An arginine on a helix, paired with an aspartate from the binder, marks this site on a DUF3630 domain-containing protein from Pseudomonas. The binder is a nanobody. None of these designs has been made or tested, and all structures and binding effects are predictions.

Target sequence: MKQLEFEKVGDINSFFPYLCVYFKGESEPFMDVGISEKGVIEFTFYPSKKNVVLSISQWEELSARAQVFLMAELRNKEFE

Starting nanobody: EVQLVESGGGLVQAGGSLRLSCVASGITIKDDYLAWYRQPPGNERDWVATIDDDLILYADSVKGRFTVSRDNAKNTLYLQMNSLEPEDTATYYCWDDKYDIWGQGTLVTVSS

Backbone model:
């Protein structure tokens, strides 16, 4: 089972960065975690030629990382 | 040399408690995204808990029983495990996201 990896990516045209999610060893993310203008976490899964399979543990990890990401980004905006 | 070293594993009866330690050397973990994972015998490595700044999150299977803490003066991450169940039997690993490094693991065996 490939480990998940996370990369924060800035977007000069967006209020928040987004968090790209990869399977370790793959060069393309299969999804990202974004933050809506209302401060809500949004998951965007990218089209792919093969299925994306996550264990229940990976799903929980993804949710946890998204929550950490949101809190960090809201905190960063508070200090601007 | 950059290193994470887990300790505190052992054999414990169901309902018992253990405290795991993860000591970092060659790096400072103070502000890092840190996590505990576990790998049950013959299974995949599963996420257990995460700490980043003041936010601590747990897998549903361990909520209310496990507590993560960090002692920055000792450069150490802890996992307090209470009300242990046979299903908690696994090798436990700590991980630092910033450096993408793992410890060697410490074995926890929970007997019925």
């Amino acid at each position: 089972m490939k480990q998940l990896e996370f990369e924060k990516v800035g977007d000069i045209n967006s209020f928040f960065p987004y968090l790209c999610v990869y399977f370790k060893g793959e060069s393309e993310p299969f999804m990202d975690v974004g933050i809506s203008e209302k401060g809500v976490i949004e998951f965007t899964f990218y089209p792919s030629k093969k299925n994306v399979v996550l264990s229940i543990s990976q799903w929980e990890e993804l949710s946890a990382r998204a929550q950490v990401f949101l809190m960090a980004e809201l905190r960063n905006k508070e200090f601007e | 040399e950059v290193q994470l070293v887990e300790s505190g594993g052992g054999l414990v009866q169901a309902g018992g408690s253990l405290r795991l330690s993860c000591v970092a050397s060659g790096i400072t973990i103070k502000d890092d995204y840190l996590a505990w994972y576990r790998q049950p015998p013959g299974n995949e490595r599963d996420w257990v808990a995460t700490i980043d700044d003041d936010l601590i999150l747990y897998a549903d299977s361990v909520k209310g029983r496990f507590t993560v803490s960090r002692d920055n003066a000792k450069n150490t991450l802890y996992l307090q495990m209470n009300s242990l169940e046979p299903e908690d039997t696994a090798t436990y690993y700590c991980w630092d996201d910033k450096y993408d490094i793992w410890g060697q693991g410490t074995l926890v065996t929970v007997s019925s």

Numbering runs sequentially along each chain, without an antibody scheme. The site is mostly helical and spans target residues S57 to R75. Each swap changes the nanobody and is judged against the current lead, initially the starting design.

## T50V in CDR2

Would ordering T50V give a better predicted binder? No, a worse one. The binder's T50 only grazes target V68, whereas valine rests against it. Pairing two nonpolar side chains looks sensible, so the contacts leave this loss unexplained.

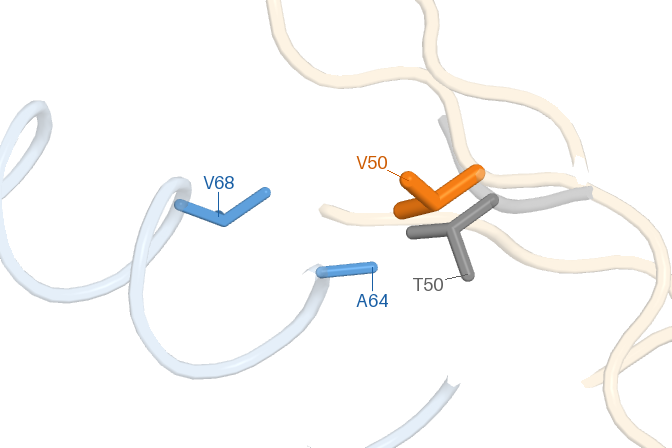
T50V near target A64 and V68, with the old side chain gray, the new one orange and target residues blue. Each close-up shows one of several predicted models, with close polar atoms joined by dashes; the description keeps to bonds found in a majority of the models.

## A59V in CDR2

Is predicted binding weaker or stronger with A59V? Weaker. The binder's alanine lies just within reach of target E60, and valine presses closer. A branched, nonpolar group may be a poor neighbor for that charged side chain.

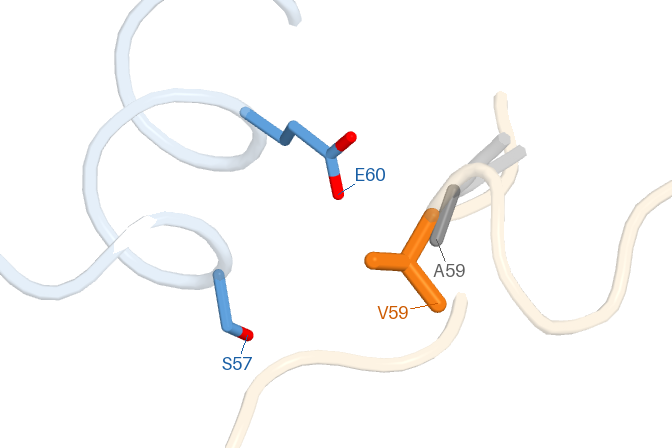
A59V with target S57 and E60.

## Y33D in CDR1

Following Y33D, how does predicted binding compare with the current lead? It is far worse. The binder's tyrosine lies against target R65 and V68, while the aspartate variant has no reliable docking position. A negative charge may be costly beside the nonpolar V68, even with an arginine nearby.

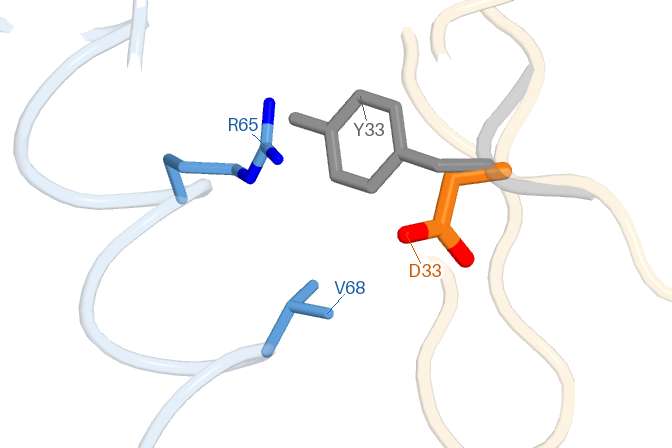
Y33D laid onto the earlier design's pose, with target R65 and V68.

## T50Y in CDR2

Would T50Y be expected to deliver a better binder? No, a worse one. Threonine's light touch on target V68 gives way to an uncertain binding arrangement. The ring may be too large, although size would not explain the valine result.

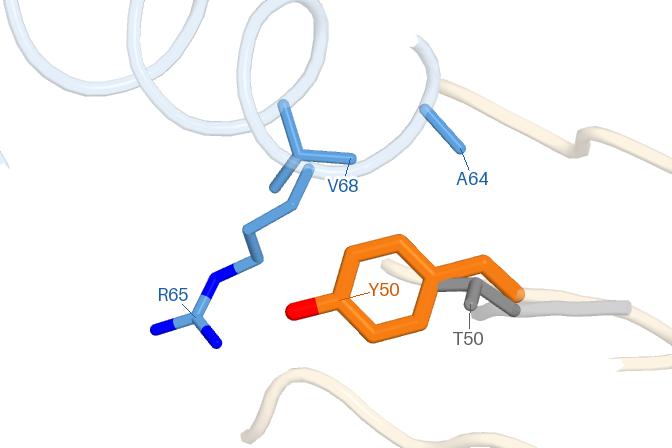
T50Y with target A64, R65 and V68.

## A59T in CDR2

Weaker or stronger: the modelled binding with A59T? Weaker. Threonine turns alanine's faint contact with target E60 into a hydrogen bond. That bond may not repay the cost of displacing water and fitting a branched side chain.

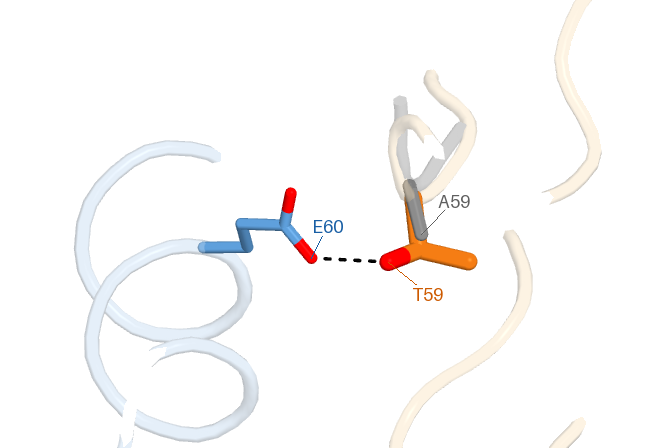
A59T beside target E60.

## D52V in CDR2

After D52V, how does computed binding measure up to the current lead? It is comparable. Aspartate and valine both sit against target V68. Removing the charge without reaching any more of the helix apparently makes little difference.

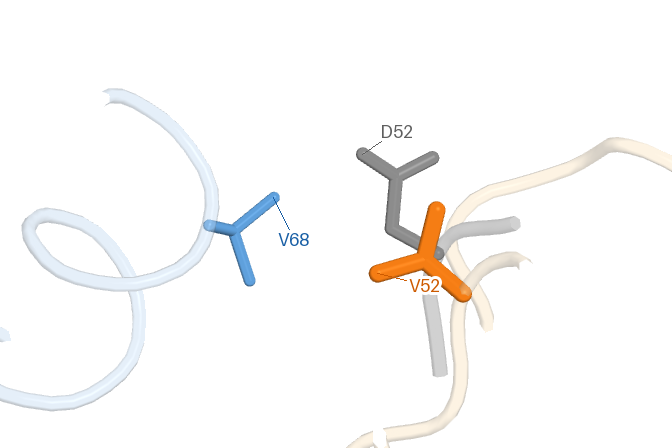
D52V beside target V68.

## D97S in CDR3

Is D97S predicted to make a better binder? No, a worse one. The binder's D97 forms a salt bridge with target R65. Serine, short and neutral, keeps no lasting contact with the target, and losing the charge pair is the likely cost.

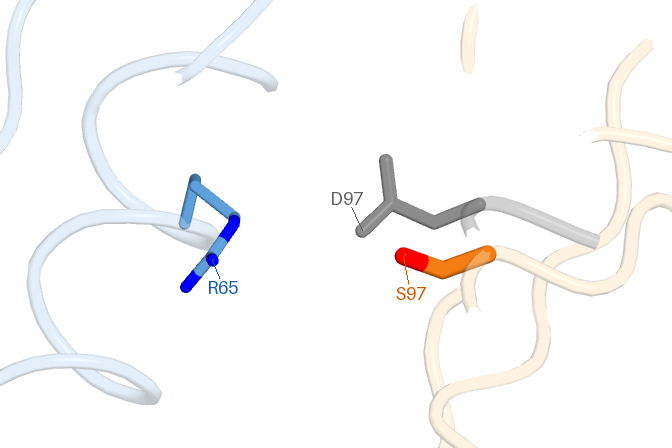
D97S with target R65.

## D97Y in CDR3

Does D97Y weaken or strengthen predicted binding? It weakens it. Tyrosine gives up the salt bridge to target R65 and leans on target V68 and A72, while the binder's R45 meets target Q3. These new contacts seem not to compensate for the missing charge pair.

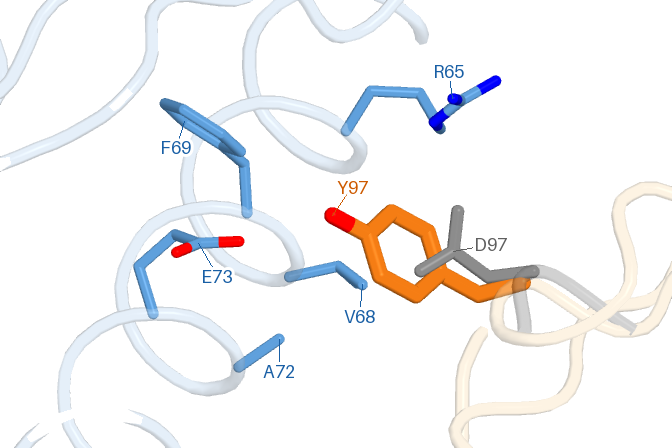
D97Y, with the old binder laid onto the new pose, near target R65, V68, F69, A72 and E73.

## A59G in CDR2

With A59G, how does the variant compare with the current lead? It is predicted to bind worse. Glycine skims target E60 just as alanine does, so the contacts offer no explanation. The extra backbone flexibility may be responsible.

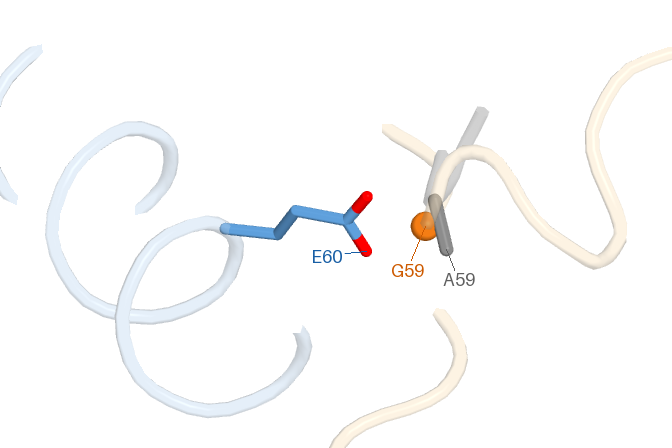
A59G near target E60.

## A59H in CDR2

Would ordering A59H get me a better binder, as modelled? No, a far worse one. Alanine brushes target E60, but with histidine the nanobody cannot be placed with confidence. Taken together, the swaps here suggest that alanine's methyl group is useful and anything larger fits poorly.

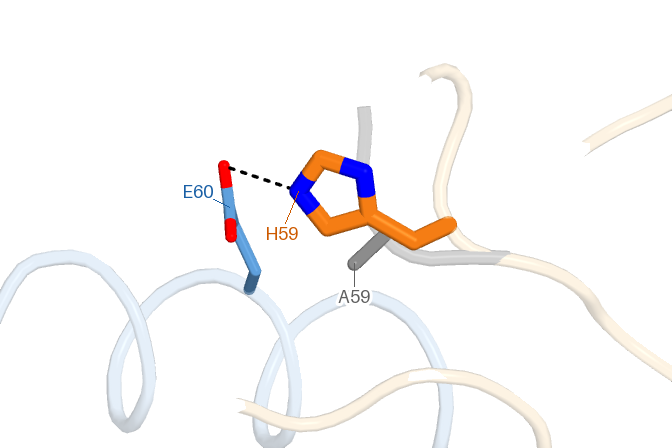
A59H with target E60.

## D52Y in CDR2

Weaker or stronger: the expected binding with D52Y? Stronger. Aspartate meets only target V68, whereas tyrosine extends across V68, M71 and A72. The binder's D54 also gains a salt bridge to target R75. The ring probably helps by covering a nonpolar patch that neither aspartate nor valine spans. This variant becomes the current lead.

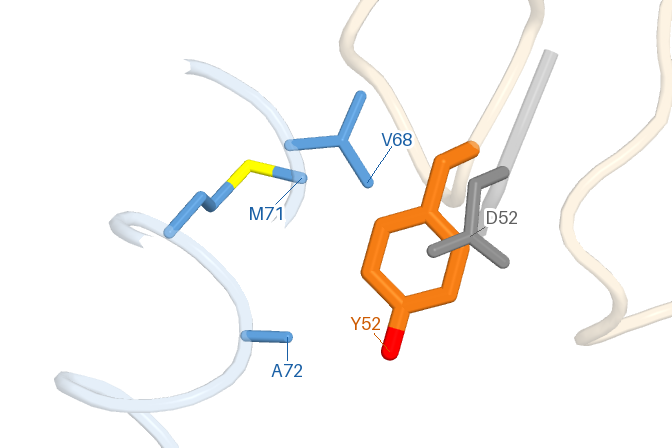
D52Y with target V68, M71 and A72.

## D53F in CDR2

Following D53F, where does predicted binding stand against the current lead? It is better. Phenylalanine keeps aspartate's contact with target R75 but loses the salt bridge, and the bridge from the binder's D54 to R75 also disappears. An aromatic ring can lie favorably along an arginine, which may outweigh these charge pairs. D53F joins D52Y in the current lead.

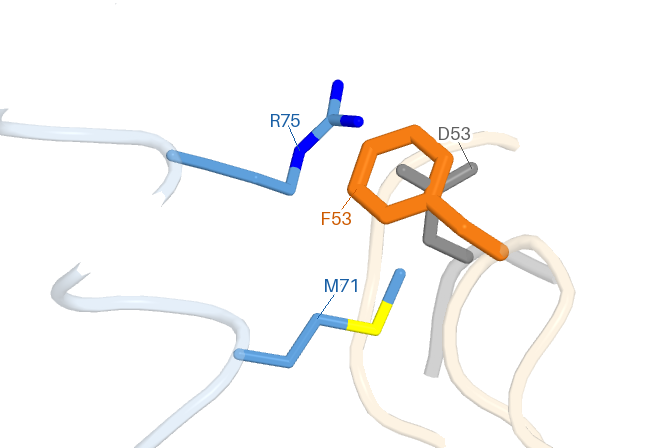
D53F with target M71 and R75.

## Y33S in CDR1

Would Y33S give a better binder in the predictions? Yes, a better one. Tyrosine's contacts with target R65 and V68 shrink to a glancing touch on V68, and the binder's W95 now settles against R65. Serine may make room for the tryptophan without bringing aspartate's charge, though Y33D is judged in a different background. Y33S is carried forward too.

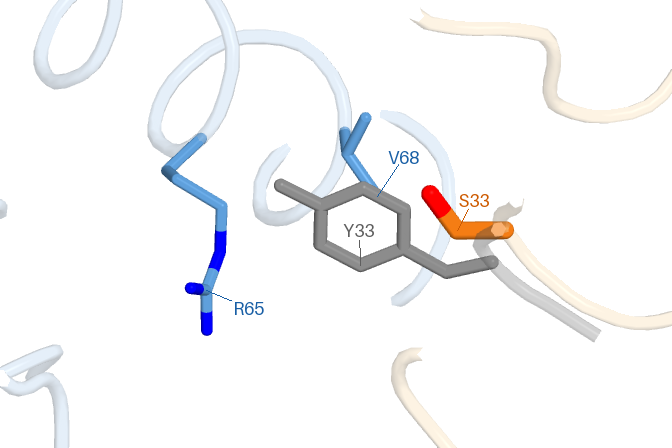
Y33S with target R65 and V68.

## Y52T in CDR2

Is computed binding weaker or stronger with Y52T? Far weaker. Threonine retains target V68 but loses M71 and A72, and the binder's W95 leaves target R65. The binder's D54 gains contact with target M71 and a salt bridge to R75, yet these apparently cannot replace the ring's coverage.

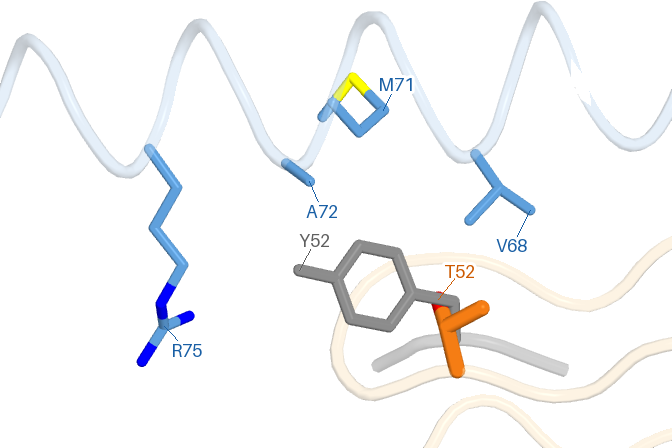
Y52T with target V68, M71, A72 and R75.

## D97T in CDR3

Once D97T is in place, how does modelled binding compare with the current lead? It is worse. Threonine scarcely reaches target R65, so the salt bridge goes, along with the contact between the binder's W95 and R65. As with serine and tyrosine, the missing negative charge is the probable cause.

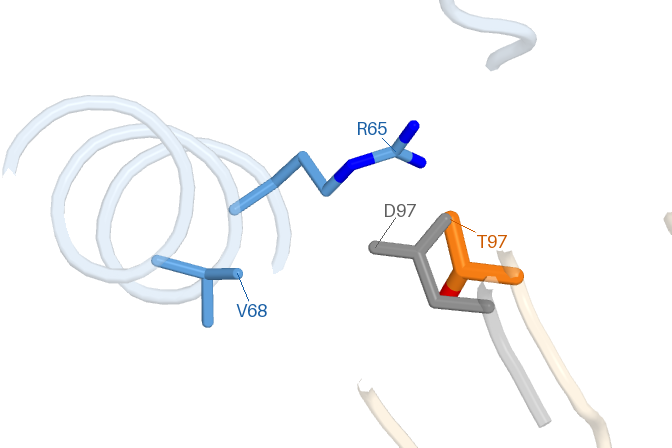
D97T with target R65 and V68.

## Y52W in CDR2

Would ordering Y52W give a better predicted binder? No, a worse one. Tryptophan keeps tyrosine's contacts with target M71 and A72 and reaches R75, but leaves V68. The larger ring seems to sit too far along the helix to cover the whole nonpolar patch.

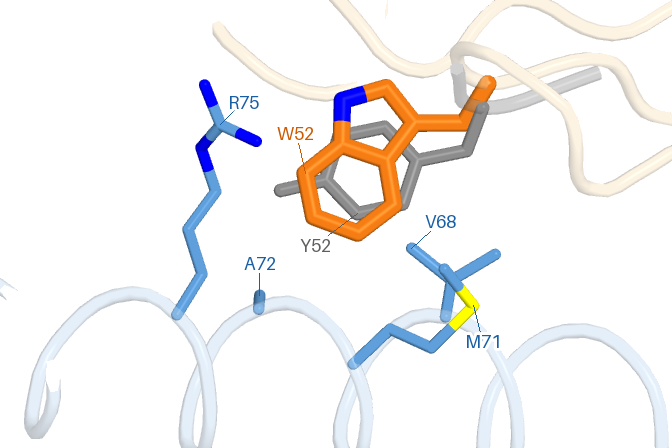
Y52W with target V68, M71, A72 and R75.

## D97E in CDR3

Weaker or stronger: the predicted binding with D97E? Neither. Glutamate preserves aspartate's salt bridge to target R65, suggesting that charge matters more here than exact length. The current lead keeps D97.

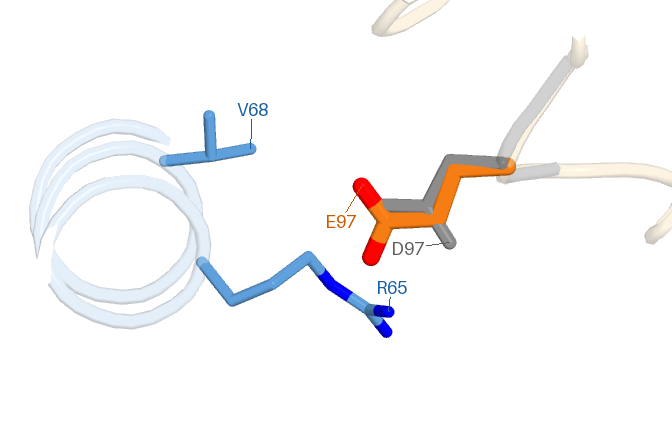
D97E with target R65 and V68.

## What the predictions favor

The best design overall carries Y33S, D52Y and D53F. It is predicted to bind far better than the starting nanobody, with a confidently modelled interface.

Final nanobody: EVQLVESGGGLVQAGGSLRLSCVASGITIKDDSLAWYRQPPGNERDWVATIYFDLILYADSVKGRFTVSRDNAKNTLYLQMNSLEPEDTATYYCWDDKYDIWGQGTLVTVSS

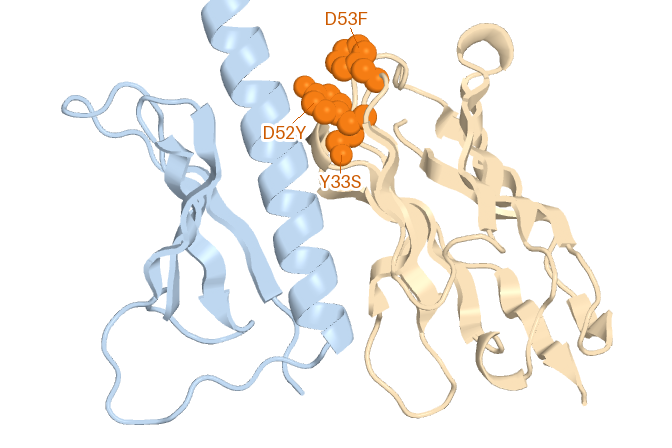
The whole final complex, with the target pale blue, the binder pale orange and side chains that differ from the start as orange spheres.

The predictions favor aromatic CDR2 side chains over one end of the target's helical site. Tyrosine at binder position 52 spans target V68, M71 and A72, and phenylalanine at 53 lies against M71 and R75. Beside them, the binder's L55 and L57 together cover target A64, Q67, V68 and M71.

Target R65 favors an acidic partner at binder position 97, either aspartate or glutamate. A small, neutral serine at 33 appears to let the binder's W95 meet that arginine too. Salt bridges to target R75, by contrast, look dispensable.

The framework supplies the remaining contacts, none of them probed by a swap. The binder's Y37 and D46 hydrogen bond to target E61 and S57 respectively, W47 rests on target E60, E61 and A64, and E44 meets target M1. The binder's D60 makes a backbone hydrogen bond with target E60 despite their like charges.

On the binder, the predictions favor keeping T50 and A59, even where a replacement adds contact. They argue against aspartate at 33, a neutral residue at 97, and a side chain at 52 that is too small to span the nonpolar patch or so large that it leaves target V68.